The target was an SRPBCC family protein, with this sequence: MAAASAFIDIPVSADQVWQLIGGFNSLPDWLPLVATSESGEGGRLRHLQTVDGTVIVERLQTFDNAGKTYSYSIVEAPFPVTDYLATLRVEALGDGARVTWSGQFTPAGVSTEAAEELFAGVYQGGLAALSGNFAG

The starting design was a 93-residue minibinder: GVSKEELEKRREALASIVAILMALNKGKVKEIMKENGVSDAKEVMKFFIEYLKKEKGIDIDRLAKEGGFESKDEFIDEHFDKFEKGVKYIKNN

Computed backbone of the complex, before any changes:
């Protein structure tokens, strides 16, 4: 089992950050690489298409609105992992917020180190893109 | 022993992740284009793969060889349409 995690601190409240990122199908609103997100299964499924045409289907596993966190798994994606479970969490940090994006997964056709490096890069890059929505 | 089918899945997975990483780093990709005077997708990808190794510790060249590619050039060529779409998106946004 491999794992990766990243965080970023944003100088706006946890409530403001959660309003942007807490909707399971809201990725196109803050992550420009995701061109579309189509909802299914009453909001528990997101069918993503990236700007390069990659299709990713993910299923919501847990959702805690008061705790500002959700977790999700992969139904279908061309990624070098199986057993993927990731969590997005927003925590208050003074007058601002800390956003943590983490995942655990089984490497598939790559080493543990490679899988962890790839997904750390994805989480770090995604959080940097998120931060850009509030730079101001 | 890895089946041909499994090997093809691994090759596609690597390309998909690299395209995602490129889109997540569009500012750096634009900087690469300007500093090196390149805009062709293949040349941009060569520089970006080097950036991933040096700055992120992600060795795409090694991973491509593990996936059965002879080189990063072959990896880029096999997935050129995907990478060209990504580079065009970055140029326009």
């Amino acid at each position: 089992m491999a794992a990766a995690s990243a965080f970023i601190d944003i100088p706006v409240s946890a409530d403001q950050v959660w309003q942007l990122i807490g909707g399971f199908n809201s990725l196109p609103d803050w992550l420009p690489l995701v061109a579309t997100s189509e909802s299914g299964e009453g909001g528990r499924l997101r069918h993503l298409q990236t700007v390069d045409g990659t299709v990713i289907v993910e299923r919501l596993q847990t959702f805690d609105n008061a705790g500002k966190t959700y977790s999700y798994s992969i139904v279908e994606a061309p990624f070098p992992v199986t057993d993927y479970l990731a969590t997005l969490r927003v925590e208050a940090l003074g007058d601002g917020a800390r956003v943590t994006w983490s995942g655990q997964f089984t490497p598939a056709g790559v080493s543990t180190e490679a899988a962890e490096e790839l997904f750390a890069g994805v989480y770090q890059g995604g959080l940097a893109a998120l931060s850009g929505n509030f730079a101001g | 022993g890895v089946s041909k089918e499994e090997l093809e899945k691994r090759r596609e997975a690597l390309a998909s992740i690299v395209a995602i990483l490129m889109a997540l780093n569009k500012g750096k990709v634009k900087e690469i284009m300007k500093e090196n005077g390149v805009s062709d997708a293949k040349e941009v990808m060569k520089f970006f793969i080097e950036y991933l190794k040096k700055e992120k510790g992600i060795d795409i060249d090694r991973l491509a060889k593990e996936g059965g590619f002879e080189s990063k050039d072959e990896f880029i060529d096999e997935h050129f349409d995907k990478f060209e779409k990504g580079v065009k998106y970055i140029k326009n946004n």

The site combined a target helix, carrying Ala114, Glu117, Leu118, Phe119, Gly121, Val122 and Gly125, with loops bearing Leu33, Val51, Asp52, Pro78, Phe79 and Pro80. Binder helix 1 lay across this largely nonpolar surface. Binder Ile58, in a loop, and Leu63, in helix 4, met the target helix, while binder helix 5 reached target Val51 and Asp52.

Every structure here was predicted, and every binding outcome was inferred from those structures without measurement. Each design was made from and compared with the working design, meaning the best so far.

The first design changed binder Val2 to Glu, Ile17 to Val, Ile20 to Thr and Gly86 to Ile, and predicted binding was much weaker. In helix 1, the shorter Val17 kept target Phe79, Pro80 and Leu118 but no longer reached Phe119, while Thr20 exchanged target Phe79 for Val122. Ile86 in helix 5 met target Asp52, and loop position 2 made no lasting contact. Poorer filling of the nonpolar surface may have been the cost, though no single mutation could be blamed.

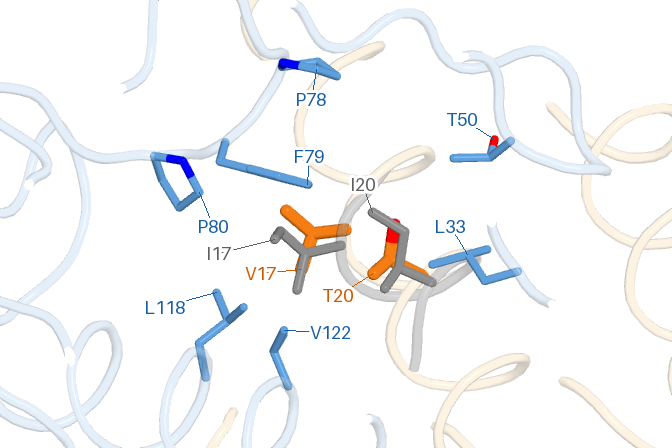
Binder Ile17 to Val and Ile20 to Thr, with old side chains in gray, new ones in orange, and target residues including Leu33, Phe79 and Leu118 in blue. These views use one predicted model apiece and draw its polar contacts as dashes; the text follows the consensus of the predictions, so the two can differ.

Mutating binder Leu24 to Ser was predicted to diminish binding sharply. From helix 1, leucine had rested against target Leu33, Val122 and Gly125, whereas serine reached only Gly125. A small polar side chain probably could not bridge the nonpolar groups of the target's loop and helix.

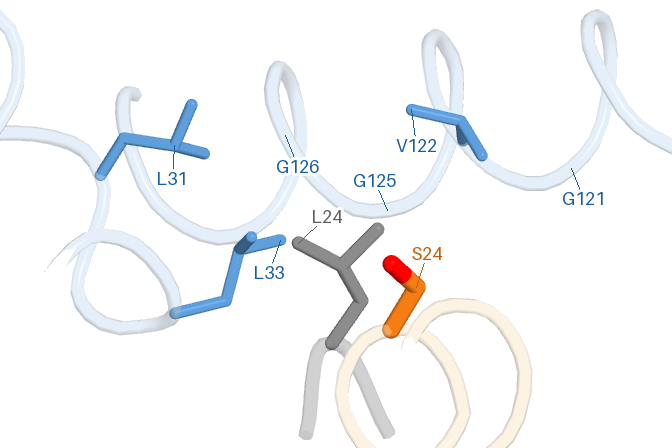
Binder Leu24 to Ser, near target Leu33, Val122 and Gly125.

A design combining binder Arg10 to Met, Leu21 to Ala, Ala23 to Leu and Ile58 to Tyr was predicted to bind more weakly. In helix 1, Met10 lost target Gly109, Ala21 lost target Gly121 and Val122, and the unchanged Ile17 lost target Phe119. These losses apparently outweighed Leu23's fuller contact with target Leu33, Val51 and Asp52, and a new hydrogen bond from Tyr58 to the backbone of target Glu117.

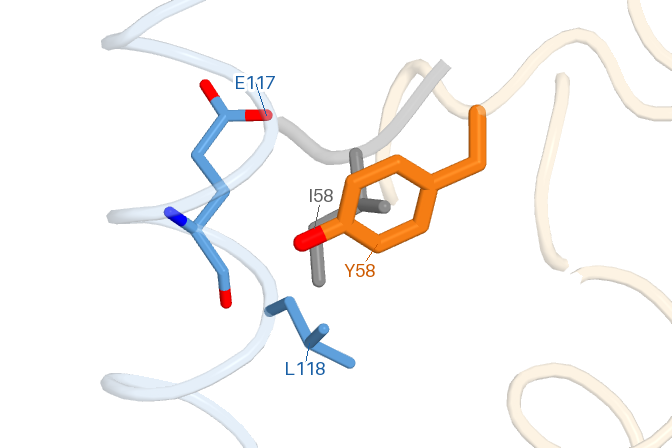
Binder Ile58 to Tyr, beside target Glu117 and Leu118.

With binder Ile17 to Arg, Ile20 to His, Ile58 to Tyr and Lys82 to Asn, predicted binding was far weaker. The binder could not be placed reliably, so its new contacts were unknown. Both helix 1 isoleucines had touched target Phe79, and Lys82 in helix 5 had formed a salt bridge with target Asp52. Burying charged or polar groups costs them their interactions with water, which, along with removal of the lysine, offered a plausible explanation.

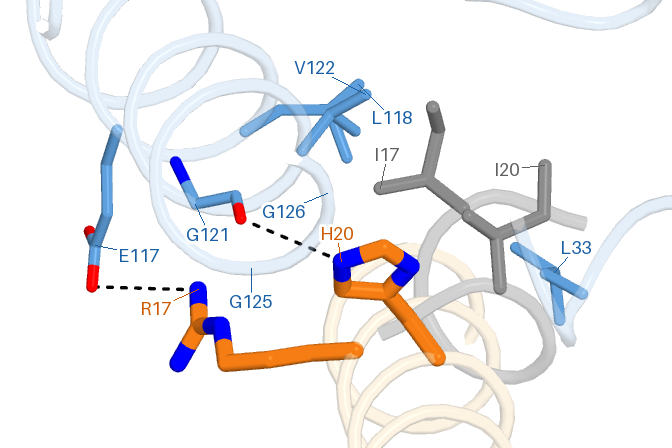
Binder Ile20 to His and Ile17 to Arg, with target Leu33, Leu118 and Val122.

On its own, binder Ala23 to Leu was predicted to boost binding. Alanine had only grazed target Leu33 and Val51; leucine settled against both and against Asp52, although binder Ala19 eased away from that aspartate. The longer side chain seemed to fill spare room beside the target loops. This became the working design, and it showed that a useful mutation could be hidden within an unfavorable combination.

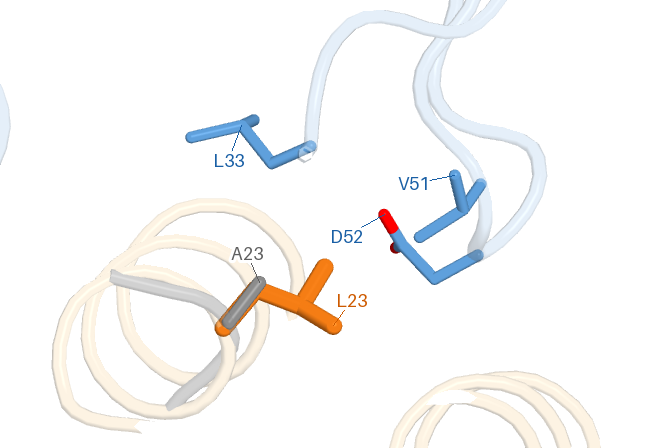
Binder Ala23 to Leu, beside target Leu33, Val51 and Asp52.

The next design carried binder Ile17 to Trp, Leu24 to Ile, Lys82 to Tyr and Gly86 to Asn, and was predicted to bind much more weakly. No dependable arrangement of the complex emerged. Tryptophan may have been too bulky for the space isoleucine had occupied between target Phe79 and Leu118, but the altered branching at binder position 24 and the loss of a charged partner for target Asp52 could also have contributed.

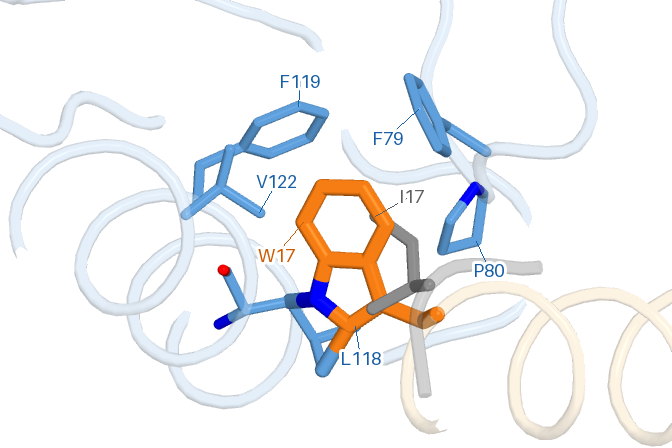
Binder Ile17 to Trp, with target Phe79, Pro80, Leu118, Phe119 and Val122.

Changing binder Gly57 to His left predicted binding about the same. Either residue at this loop position merely brushed target Glu117, so the added ring appeared to find nothing useful to hold. The working design kept glycine.

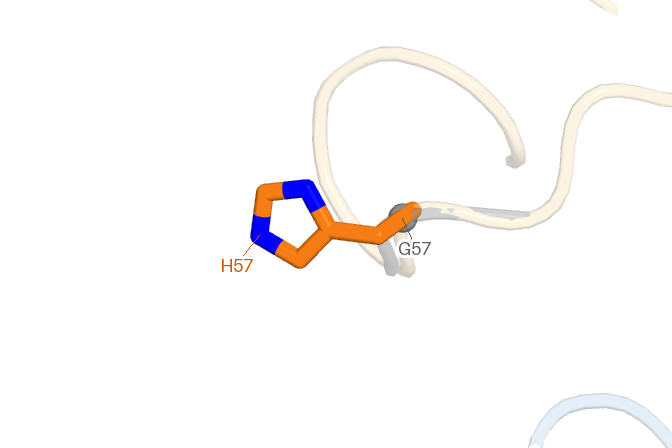
Binder Gly57 to His, with no target residue near enough to be drawn.

Predicted binding was stronger after binder Gly67 to Val and Phe80 to Ile. Val67 in helix 4 came lightly against target Gly109 and Val110, while position 80 in helix 5 had no stable target contact before or after. Elsewhere, binder Arg62 gained a salt bridge with target Glu117, and packing was lost between binder Glu12 and target Pro78 and between binder Lys82 and target Asp52. The direct contacts explained little, so a shift in how the helices sat may have mattered. Both mutations entered the working design, their separate effects unknown.

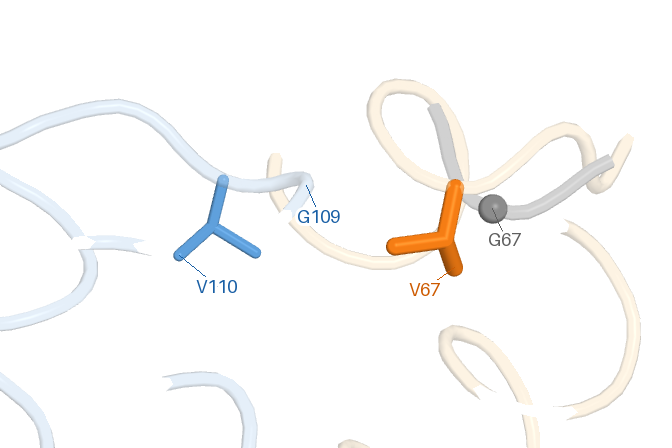
Binder Gly67 to Val, near target Gly109 and Val110.

Binder Leu24 to Tyr was predicted to diminish binding. Tyrosine retained target Leu33, Val122 and Gly125 and added Leu31 and Gly126, but binder Ile20 lost its hold on target Leu33. The large ring may have disturbed the neighboring packing: touching more of the target did not ensure a better fit.

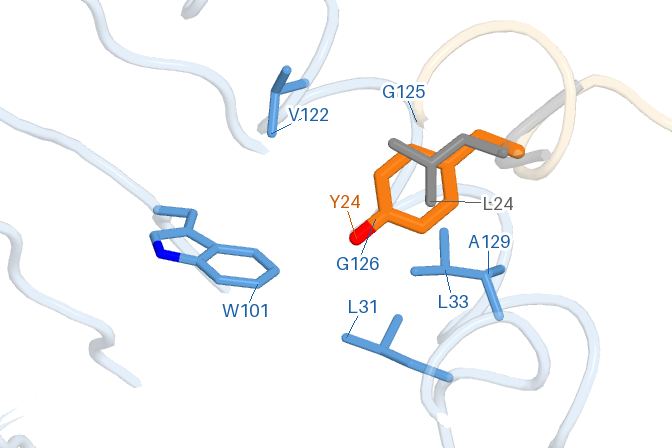
Binder Leu24 to Tyr, among target Leu31, Leu33, Val122, Gly125 and Gly126.

A design with binder Leu14 to Tyr, in helix 1, was predicted to bind more weakly. Tyrosine lay against target Leu118, which leucine had only skimmed, and binder Glu66 gained a hydrogen bond to target Ser111. These contacts did not explain the result.

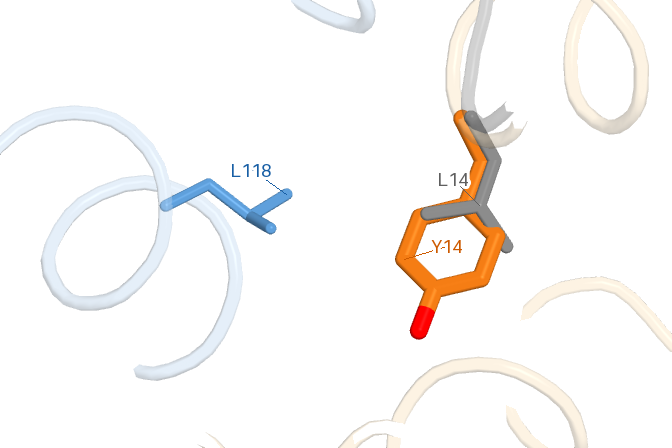
Binder Leu14 to Tyr, beside target Leu118.

For binder Leu24 to Asn, predicted binding was weaker. Like serine, asparagine kept target Gly125 but lost Leu33 and Val122, though binder Ile20 now reached that valine. Asparagine is close to leucine in size but polar. Taken with serine and tyrosine, it suggested that this position needed both nonpolar character and moderate bulk.

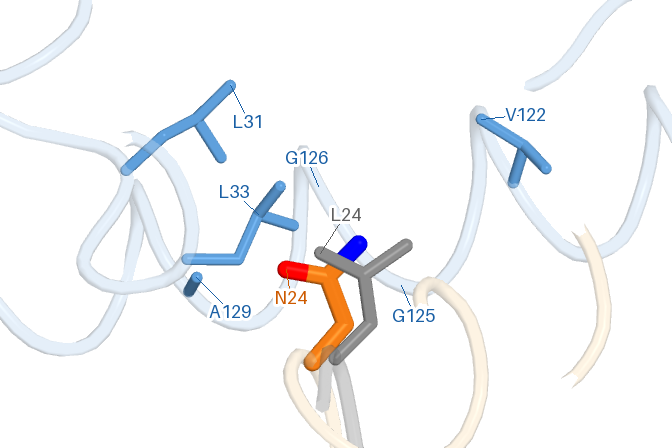
Binder Leu24 to Asn, near target Leu33, Val122 and Gly125.

Together, binder Ile17 to Val, Leu21 to Phe, Leu24 to Ser and Gly57 to His were predicted to diminish binding greatly. Val17 lost target Pro80 and Phe119, Ser24 lost target Leu33, and all the mutated helix 1 positions lost target Val122. His57 remained peripheral. Binder Arg62 also gave up its salt bridge, and binder Leu63 its packing against the target helix. Serine had been damaging alone, so the share due to Val17 or Phe21 remained uncertain.

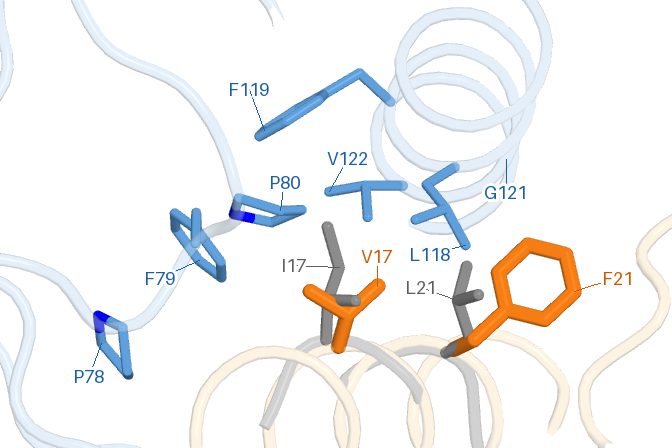
Binder Ile17 to Val and Leu21 to Phe, with target Phe79, Pro80, Leu118, Gly121 and Val122.

Pairing binder Ala19 to Gly with Ile58 to Ala made little difference to predicted binding. Position 19 in helix 1 stayed at the fringe of target Asp52, and Ala58 made only glancing contact with target Glu117 and Leu118. Binder Arg62 lost its salt bridge, but binder Glu12 regained target Pro78, and binder Lys82 lay against target Asp52 and hydrogen-bonded to its backbone. Gains and losses may have cancelled, and neither mutation was kept.

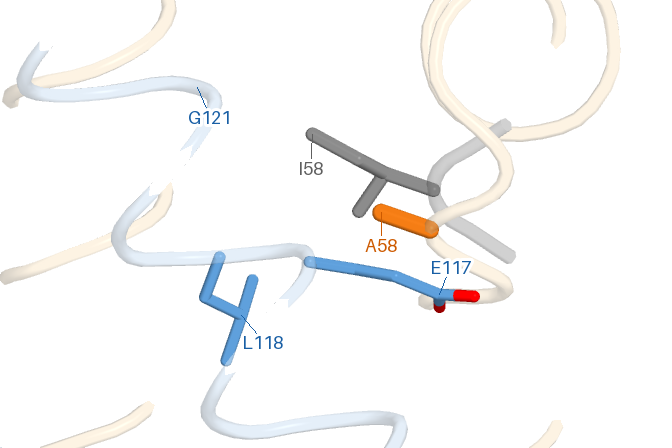
Binder Ile58 to Ala, near target Glu117, Leu118 and Gly121.

The single mutation of binder Ile58 to Ser gave weaker predicted binding. Serine scarcely reached target Glu117, against which isoleucine had rested. Binder Arg62 lost its salt bridge to that glutamate and binder Leu63 lost target Leu118, while binder Ala19 and Lys82 gained packing with target Asp52. Since alanine had been tolerated, albeit with another mutation, serine's polarity may have mattered more than its small size.

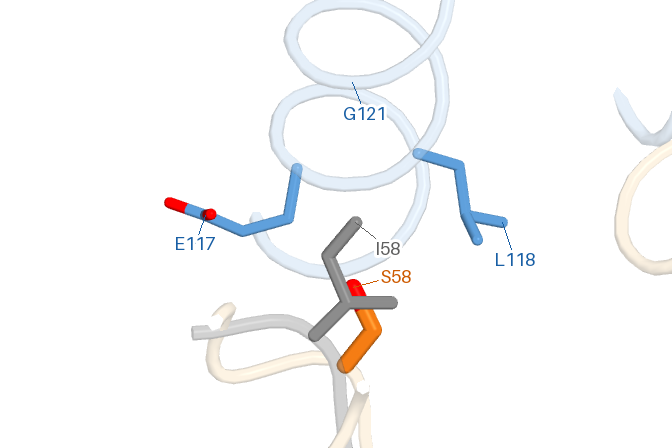
Binder Ile58 to Ser, near target Glu117, Leu118 and Gly121.

A design with binder Ala13 to Lys, Ile20 to Thr, Ile58 to Val and Leu63 to Ile was predicted to bind more tightly. In helix 1, Lys13 added target Pro78 to alanine's contacts with Phe79 and Pro80, plausibly because lysine's long hydrocarbon stem can lie along rings. Thr20 kept target Leu33 and Phe79, Val58 engaged target Leu118 as well as Glu117, and Ile63 kept target Ala114 and Leu118.

Unchanged binder residues adjusted too. Leu14 met target Leu118, Leu24 reached target Leu31, and the backbone of Asp59 hydrogen-bonded to target Glu117. In binder helix 5, Lys82 lost its polar bonds to target Asp52 and Thr54, and Lys85 left that aspartate. Better packing elsewhere seemed to compensate, though no mutation could be credited alone. All four joined the working design.

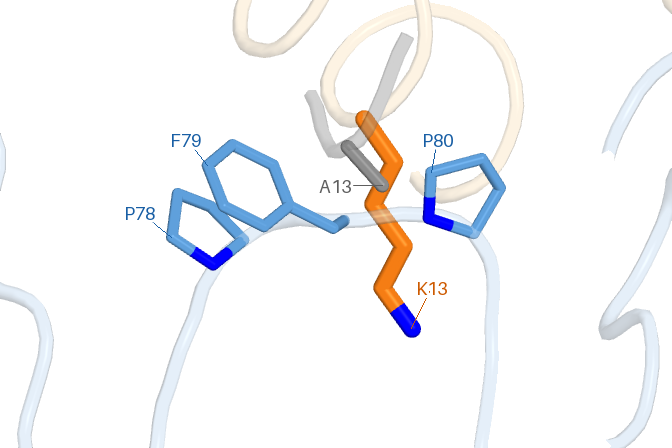
Binder Ala13 to Lys, beside target Pro78, Phe79 and Pro80.

Predicted binding was essentially unchanged by binder Leu21 to Ile. Isoleucine preserved the contacts with target Gly121 and Val122 and added Leu118. Either isomer apparently covered this stretch of the target helix adequately, and leucine was retained.

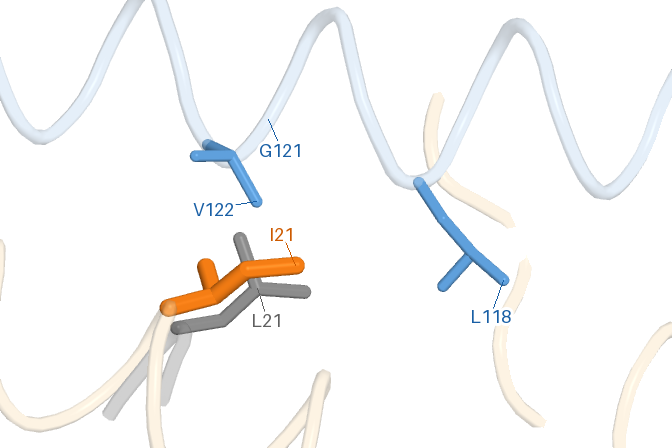
Binder Leu21 to Ile, beside target Leu118, Gly121 and Val122.

The best design overall carried binder Ala13 to Lys, Ile20 to Thr, Ala23 to Leu, Ile58 to Val, Leu63 to Ile, Gly67 to Val and Phe80 to Ile. Its interface was modelled with confidence, and it was predicted to bind far more tightly than the start.

Its sequence was: GVSKEELEKRREKLASIVATLMLLNKGKVKEIMKENGVSDAKEVMKFFIEYLKKEKGVDIDRIAKEVGFESKDEFIDEHIDKFEKGVKYIKNN

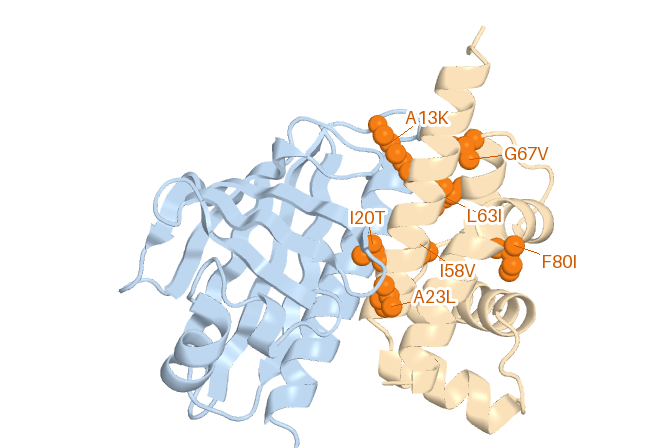
The whole final complex, with the target in pale blue, the binder in pale orange and side chains that differ from the start as orange spheres.

Against this target, the predictions favored a binder helix with a face of medium-sized aliphatic side chains: Ile17 between target Phe79 and Leu118, leucine or isoleucine at position 21 over target Gly121 and Val122, Leu23 against target Leu33 and Val51, and Leu24 spanning target Leu33 and Val122. Single mutations gave the clearest support for Leu23 and Leu24. Every design that replaced Ile17 fared much worse, but each carried other mutations too.

Around that face, the favored combination placed binder Lys13 along target Pro78 to Pro80 and accepted threonine at position 20. It kept branched nonpolar residues at binder positions 58 and 63 near target Leu118. At the rim, binder Arg62 paired with target Glu113 and Glu117, and binder Glu66 with target Ser111, while the salt bridge to target Asp52 appeared dispensable in that setting.

The predictions argued against serine, asparagine or tyrosine at binder position 24, tyrosine at 14 and serine at 58, and less directly against a smaller, charged or much bulkier residue at 17. They favored matching the size and nonpolar character of each central side chain to its space over simply adding contacts.